# Minibinder mutations at the surface of FabZ

The binder covered a patch where hydrophobic side chains from helices and strands met loops with exposed backbone. This surface belonged to the 3-hydroxyacyl-[acyl-carrier-protein] dehydratase FabZ of Enhygromyxa salina.

Target sequence: MNLLAAPLERSGIEVLLPHRSPILLVDRVTAFHGPPRSELRASFRVAADHPILAGHFPGRPIWPGVLTIEGLAQTANLLGVLLPLIGEDGALTVDLAAAREPEAVAHRGLLASVEVKLLHVVEPGDLLEYAARLVGGRGPVHRVEVSAAVGRRVVARGSIAVAVES

Starting 65-residue minibinder: GPEETIKTLERMAEESGDPLVLTAARNLRKRWERTRDEDDFDTMVISFLQLYANRQAIAAQAAGR

Predicted starting complex, target first:
């Protein structure tokens, strides 16, 4: 069952991720499924006037593959941070507006590795549809399978693994 | 062990005062008590720490404004 009553828009995403324009590369979270599925779907429209496209490349604007990878990493991050917010009743009952100004405290680092194949070019105007699914692992490693598609065409696929810095 | 880890996460959540982090810590304790599944627990600890790190970064941004 999708745990979202309505998609999370950028304002809701910004409660969960610290990324901001122009590096926030997720526009909407469209679906979230708790365990055992543990899956999140999100989307990002590559606006034709996105400032990156002016520089990549002048006269031949194409979406950099590394930014598709970054969007996938943000999607995997969103999956991870939403899972512990599922309550005993299996519902996601969190007041995102009430939590918008936390106090700063020192924090610990997280280590990540990324293994993603870029399969097709992403063009200005494309709607990237992301999927992230927790596939688990043993011990202190958090492994997420990720994919990005434009329509039916898979443009990137791979995995992201996260561990706590010891 | 898991009890020591949960107590540490609960202290982090209390020190933060962050409602989302407090909710996550409460959910993790209840989930551990219900399941006693160590692989699930390890996964959820990473998820908690991702949330905690994100919320701390957001707080640092707000403090800089």
């Amino acid at each position: 069952m999708n745990l979202l009553a309505a998609p999370l828009e950028r304002s809701g995403i910004e409660v969960l991720l610290p990324h901001r324009s122009p590096i926030l590369l997720v526009d909407r979270v469209t679906a979230f499924h708790g365990p055992p599925r543990s899956e999140l779907r999100a989307s990002f429209r590559v606006a034709a006037d996105h400032p990156i496209l002016a520089g990549h490349f002048p006269g031949r604007p194409i979406w950099p593959g590394v930014l598709t990878i970054e969007g996938l990493a943000q999607t995997a991050n969103l999956l991870g941070v939403l899972l512990p917010l599922i309550g005993e009743d299996g519902a996601l009952t969190v007041d995102l507006a009430a939590a918008r100004e936390p106090e700063a405290v020192a924090h610990r680092g997280l280590l990540a590795s990324v293994e993603v194949k870029l399969l097709h070019v992403v063009e200005p105007g494309d709607l990237l549809e992301y999927a992230a699914r927790l596939v688990g692992g043993r011990g202190p490693v958090h492994r997420v399978e990720v994919s990005a598609a434009v329509g039916r065409r898979v443009v990137a696929r791979g995995s992201i693994a996260v561990a706590v810095e010891s | 062990g898991p009890e020591e880890t949960i107590k540490t996460l609960e202290r982090m959540a209390e020190e933060s005062g962050d409602p989302l982090v407090l909710t996550a810590a409460r959910n993790l304790r209840k989930r551990w008590e219900r399941t006693r599944d160590e692989d699930d627990f390890d996964t959820m600890v990473i998820s908690f720490l991702q949330l905690y790190a994100n919320r701390q970064a957001i707080a640092a941004q707000a403090a800089g404004r």

All structures and binding effects here were computed, and none was measured in a laboratory.

## Step 1: N54H

Asn54, in binder helix 3, touched target Pro18 and hydrogen-bonded to Asn77 and the Leu16 backbone. Once N54H was introduced, the predicted interaction weakened sharply. Histidine kept the backbone bond and reached target Val81, but only rested against Asn77, suggesting that a small amide suited this polar spot better.

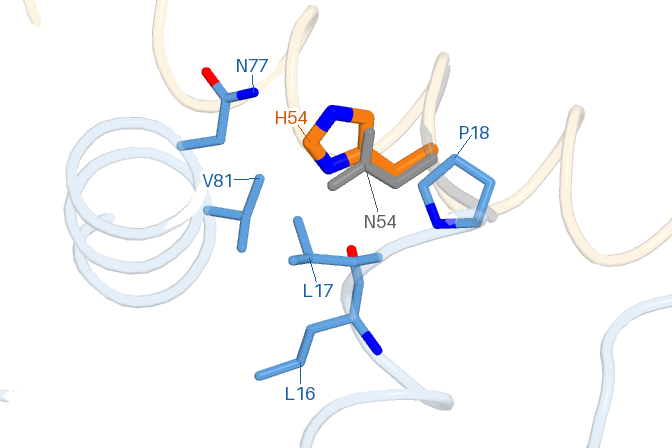
N54H, with the old side chain gray, the new one orange, and target residues including Leu16, Pro18 and Asn77 blue. In every panel, a dashed line is a polar contact in that particular model; the text goes by what most predictions agree on, which may be fewer bonds.

## Step 2: D18E, K30M, S47W, L49G

Binder Asp18 touched target Pro102, and Lys30 touched target Glu88. In helix 3, Ser47 bonded to the target's Gly80 backbone beside Pro84, while Leu49 covered target Leu110 and Val164. Modelled in complex, the variant seemed a much weaker binder. Trp47 reached target Val144 and Val162 but lost the bond, and Gly49 gave up the hydrophobic packing. Either loss could have contributed.

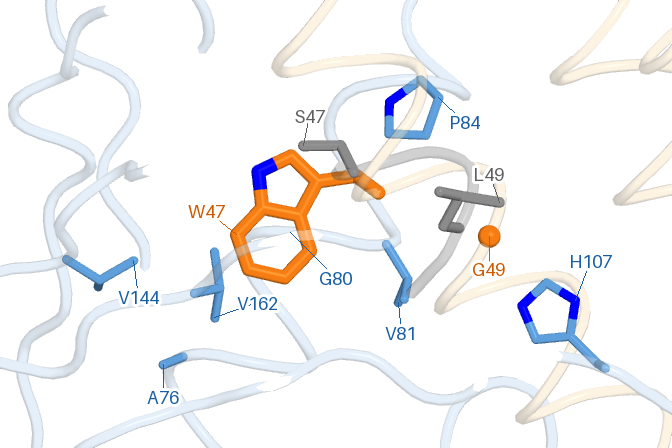
S47W and L49G near target Gly80, Pro84, His107 and Val162.

## Step 3: T43N

Thr43, in binder helix 3, lay against target Leu134. Predicted affinity was neither gained nor lost as a result of T43N. Asparagine kept the same contact, which may explain the tie, and was not retained.

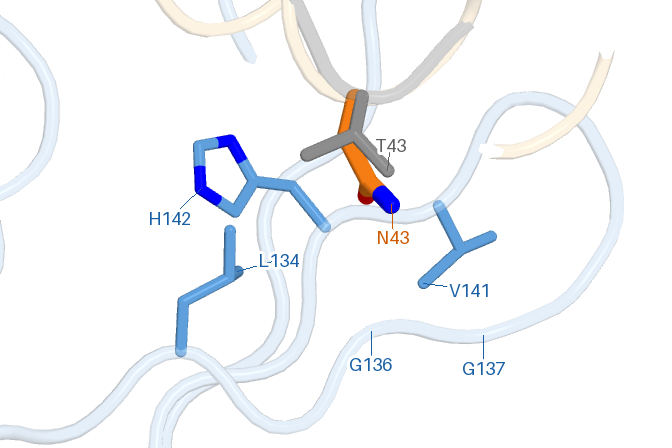
T43N near target Leu134 and His142.

## Step 4: L20R, T23N, D39E, N54L

In binder helix 2, Leu20 met target Val94, Leu96 and Ala99, and Thr23 met target Leu85. Binder Asp39 grazed target Arg138, and Asn54 bonded to target Leu16 and Asn77. Computed binding showed a large loss relative to the starting design. No reliable pose emerged; putting charge on a hydrophobic patch and removing the amide at position 54 were both plausible causes.

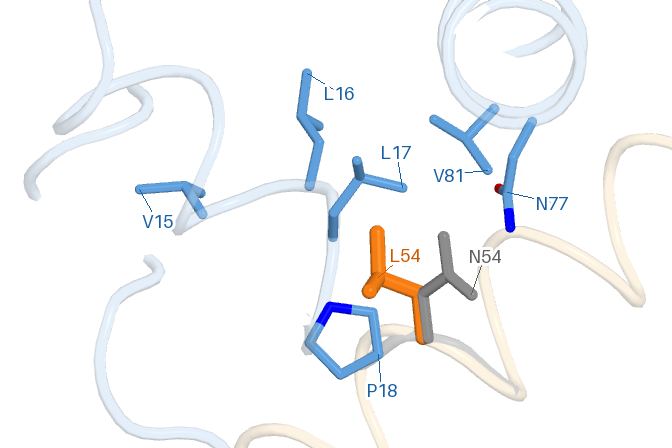
N54L laid onto the earlier pose, near target Leu16 and Asn77.

## Step 5: D18E, L51A, Q61S

The binder's loop residue Asp18 touched target Pro102. In helix 3, Leu51 covered target Val81 and Leu85, and Gln61 bonded to the target's Pro18 backbone. With these mutations, the modelled interaction weakened greatly. The binder could not be placed with confidence, perhaps partly because alanine was too short to cover that hydrophobic surface.

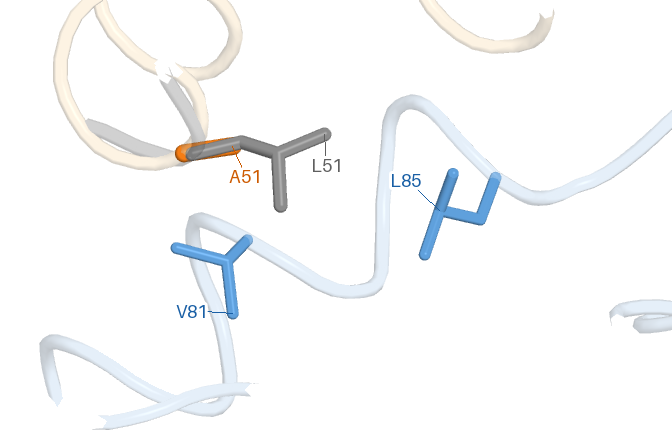
L51A laid onto the earlier pose, beside target Val81 and Leu85.

## Step 6: M12R, T23L, D39E, Y52F

Met12, in binder helix 1, had no lasting contact, Thr23 touched target Leu85, and Asp39 grazed target Arg138. Binder Tyr52 met target His107 and bonded to the Ala106 backbone. The modelled variant appeared to bind more strongly and became the best design so far.

Arg12 took over the bond to target Ala106, while Phe52 settled against target Val105. Leu23 extended to target Val94, and Glu39 formed a salt bridge with target Arg138. Added packing and charge pairing probably helped, though no mutation was isolated.

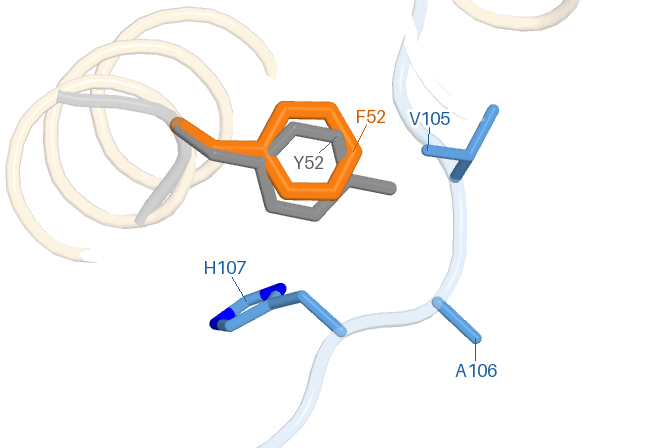
Y52F beside target Val105, Ala106 and His107.

## Step 7: K30E, R31Q, D42T

Binder Lys30 touched target Glu88, Arg31 brushed target Pro35, and Asp42 lay on target Gly139. These mutations cost much of the predicted affinity. The pose was uncertain, so repulsion between the new Glu30 and target Glu88 remained only a possibility.

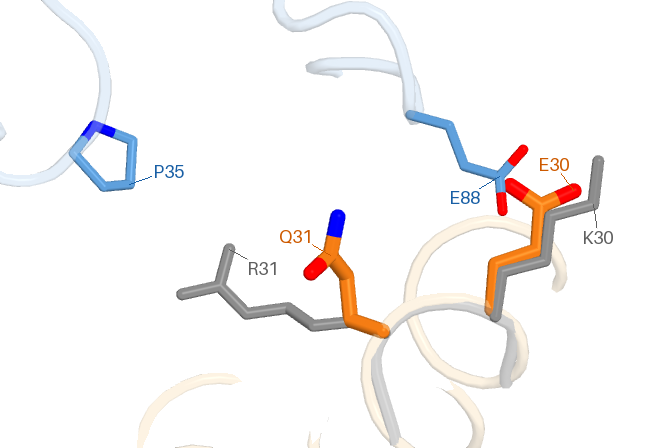
R31Q and K30E laid onto the earlier pose, near target Pro35 and Glu88.

## Step 8: R34Y, I46W, R55V, Q56Y

Binder Arg34 grazed target Glu88, and Ile46 sat against target Pro140, Val141, His142 and Val162. Binder Arg55 bonded to the target backbone at Val15 and Arg100, as Gln56 did at Glu103 and Val105. Predicted binding fell below that of the best design so far. Trp46 found new partners, including target Gly80 and Leu134, but Val55 and Tyr56 lost the backbone bonds, which may have outweighed that packing.

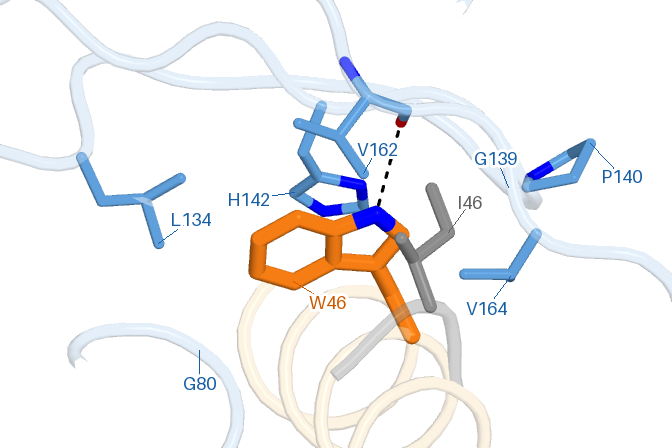
I46W among target Gly80, Leu134, His142 and Val162.

## Step 9: D42E

Asp42, in binder helix 3, rested on target Gly139. After D42E, the predicted interaction persisted essentially unaltered. The longer acid made the same contact, apparently adding nothing, and was not kept.

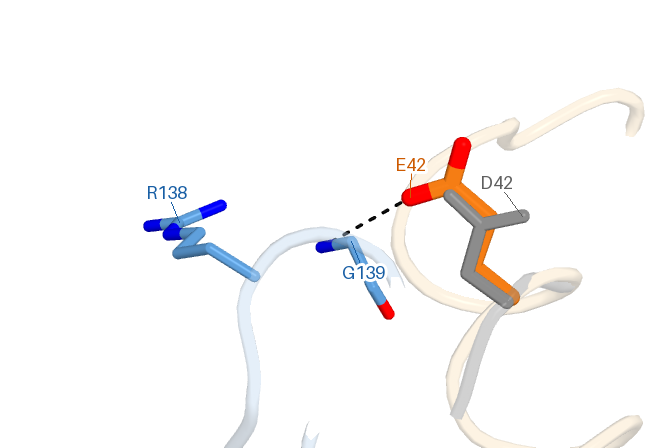
D42E beside target Arg138 and Gly139.

## Step 10: T43N

Binder Thr43 still touched target Leu134. In the modelled complex, the T43N variant seemed no different as a binder and was set aside. Asparagine also reached target Gly136 and His142, while binder Leu51 lost target Leu85, possibly offsetting changes.

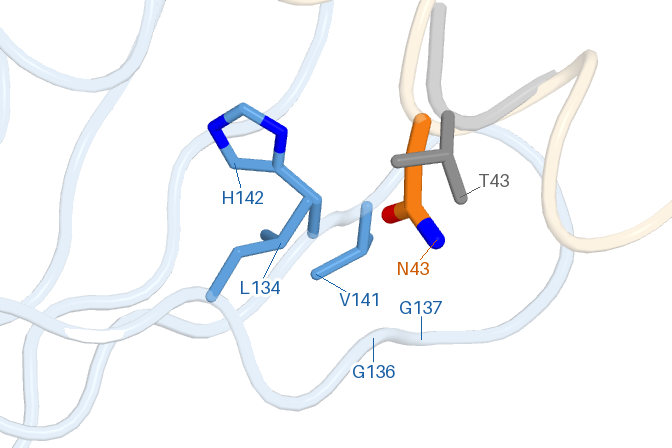
T43N near target Leu134, Gly136 and His142.

## Step 11: N27T, Q56S, A57I, I58W

Binder Asn27 bonded to the target backbone at Pro84 and Ile86, and Gln56 did so at Glu103 and Val105. Binder Ala57 and Ile58 both met target Pro18. As a result of the mutations, predicted affinity dropped steeply. No dependable pose remained; the shorter polar residues may have missed their bonds, or the bulkier ones crowded the proline.

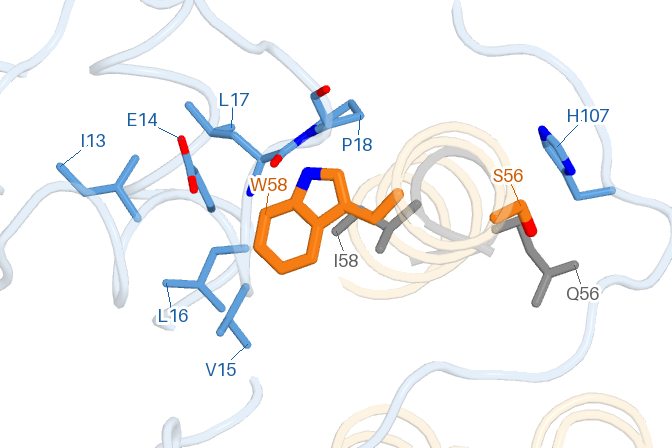
I58W and Q56S laid onto the earlier pose, near target Val15, Pro18 and His107.

## Step 12: A24L, R34N, D42Q, Q56H

Binder Ala24 sat against target Pro84, Arg34 brushed target Glu88, Asp42 met target Gly139, and Gln56 bonded to the target loop around Val105. Computed binding came out far below the best design so far. Placement was unreliable, with crowding at position 24 and loss of the amide at 56 as possible reasons.

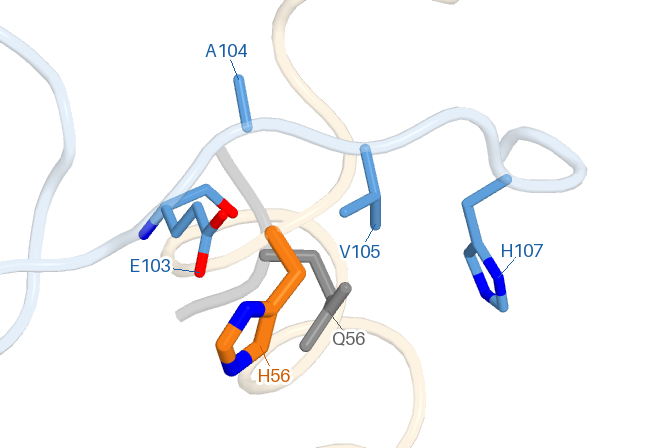
Q56H near target Glu103, Val105 and His107.

## Step 13: R34K, M44R, Q50M

Binder Arg34 grazed target Glu88. In helix 3, Met44 touched target Leu83, and Gln50 lay against target Asn77, Val81 and Leu110. Once these mutations were introduced, the predicted interaction strengthened, and all were carried forward.

Met50 kept target Asn77 and Leu110 and reached Gly80, His142 and Val162, whereas Lys34 and Arg44 had no stable partners. A flexible nonpolar chain plausibly suited this site between target helix and strands, although Q50M was never tried alone. The gain came despite binder Ser47 and Asn54 losing bonds to the target backbone.

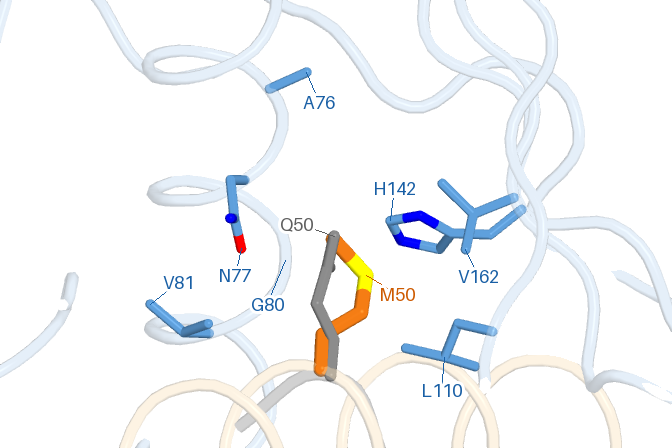
Q50M among target Asn77, Gly80, Leu110, His142 and Val162.

## Step 14: L23F, E39S, D40L, A62R

Binder Leu23 covered target Leu85 and Val94, and Glu39 paired with target Arg138. Binder Asp40 and Ala62 only skimmed target Arg138 and Glu101, respectively. When modelled, the variant looked a far weaker binder and had no trustworthy pose. Serine could not keep the salt bridge, and phenylalanine may have been too large.

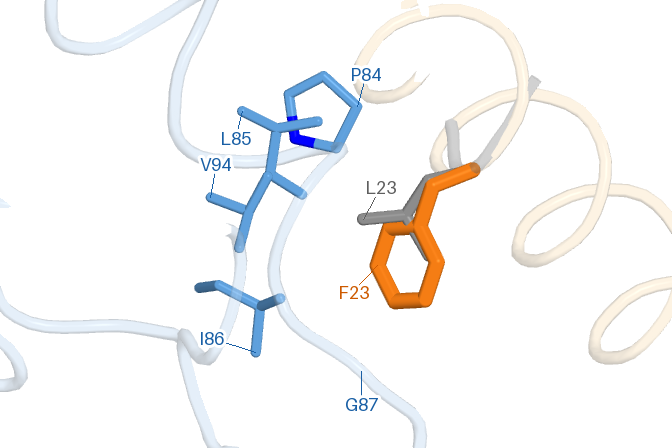
L23F laid onto the earlier pose, near target Leu85 and Val94.

## Step 15: E15I, N54D, I58M, A59P

Binder Glu15 touched target Val105, Asn54 bonded to target Asn77, Ile58 covered target Val15, Leu17 and Pro18, and Ala59 met target Pro102. Much predicted affinity was lost through these mutations. The model found no convincing pose; proline may have disrupted helix 3, or aspartate placed a charge unfavorably.

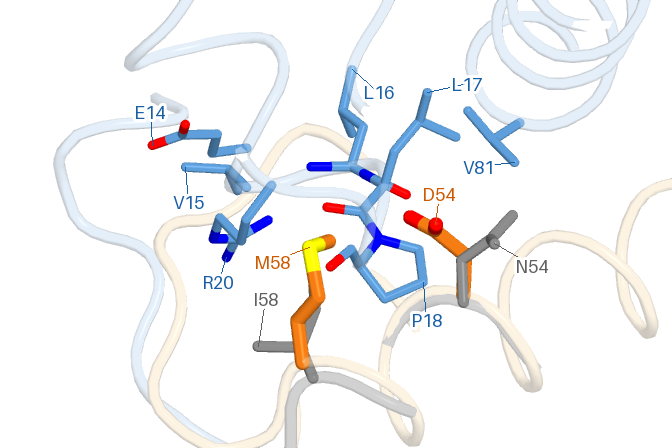
I58M and N54D laid onto the earlier pose, near target Val15, Leu17 and Pro18.

## Step 16: T43N

Binder Thr43 now bonded to the target backbone at Gly137, Arg138 and Gly139, having left Leu134 in step 13. Computed binding for T43N showed a gain over the best design so far, and the mutation was kept. Asparagine bonded to the target backbone at Arg138, Gly139 and Val141. Its amide apparently suited this altered loop contact, which could explain why the same mutation had been neutral earlier.

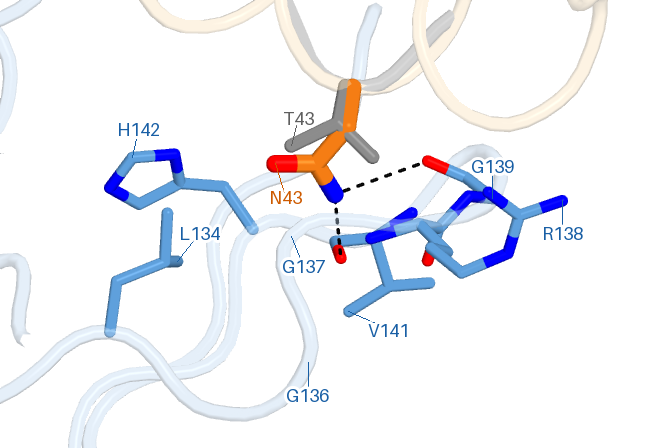
T43N beside target Gly137, Arg138, Gly139 and Val141.

## Step 17: N43R

Binder Asn43 held the target backbone at Arg138, Gly139 and Val141. With N43R, the predicted interaction weakened severely. Arginine bonded only through its own backbone, to target His142, and binder Asp37 lost its salt bridge to target Arg138. The long, positive chain probably fitted this loop poorly.

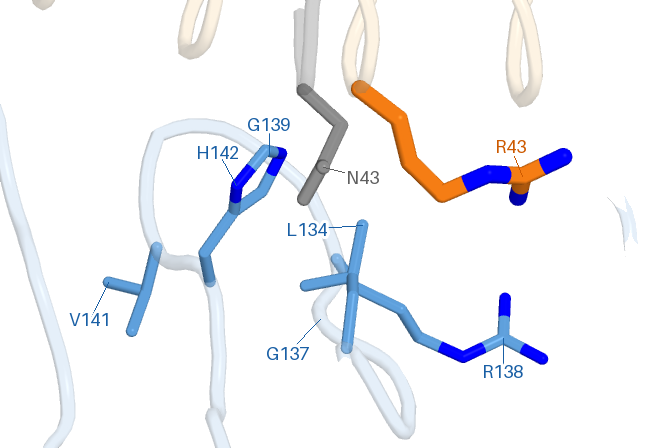
N43R near target Arg138, Val141 and His142.

## Step 18: F52G

Phe52, in binder helix 3, lay against target Val105 and His107. The modelled F52G variant seemed a much weaker binder. Glycine made no lasting contact, binder Arg12 and Glu15 lost target Val105, and Ser16 lost its backbone bond to target Glu103. The ring likely helped hold this target loop against helix 1, and glycine may also have loosened helix 3.

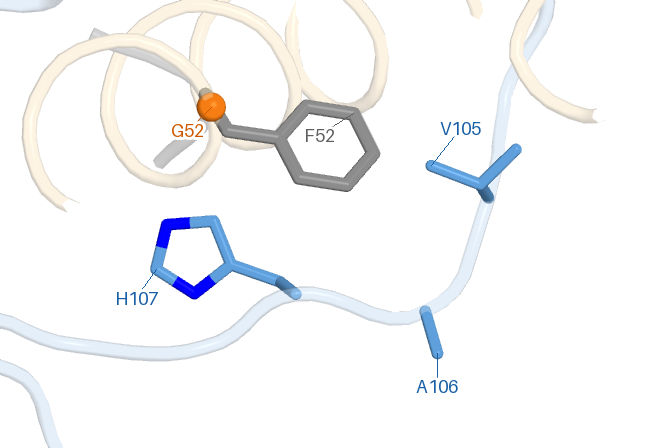
F52G beside target Val105, Ala106 and His107.

## M12R, T23L, R34K, D39E, T43N, M44R, Q50M and Y52F together

The best design overall combined steps 6, 13 and 16. It had a confidently modelled interface and was predicted to bind far better than the start.

Final sequence: GPEETIKTLERRAEESGDPLVLLAARNLRKRWEKTRDEEDFDNRVISFLMLFANRQAIAAQAAGR

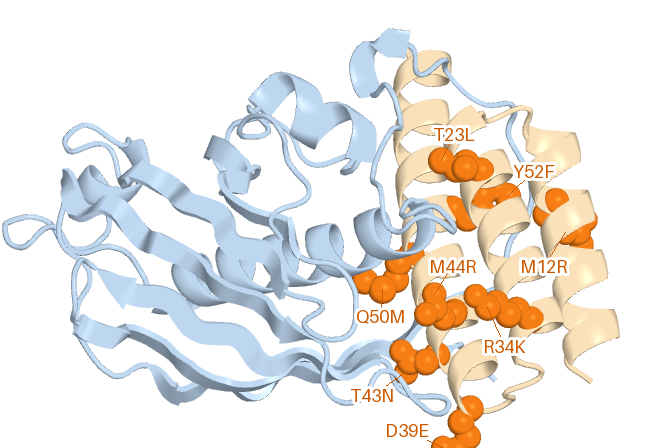
The final complex, with the target pale blue, the binder pale orange, and side chains that differ from the start as orange spheres.

The predictions favored a nonpolar core on binder helix 3: Ile46, Leu49, Met50 and Leu51 against the target's strands and helix, an aromatic ring at 52, and Ile58 beside target Pro18. On helix 2, Leu20, Leu23 and a small Ala24 extended this surface. Around it, they favored binder side chains that bonded to exposed target backbone (Asn27, Asn43, Arg55, Gln56 and Gln61), with Asn54 facing target Asn77 and Glu39 facing target Arg138.

The clearest things to avoid, each tried alone, were histidine at binder position 54, arginine at 43 and glycine at 52. Grouped mutations argued more tentatively against shrinking the core leucines, adding bulk at snug contacts or removing the polar groups that held the target's loops.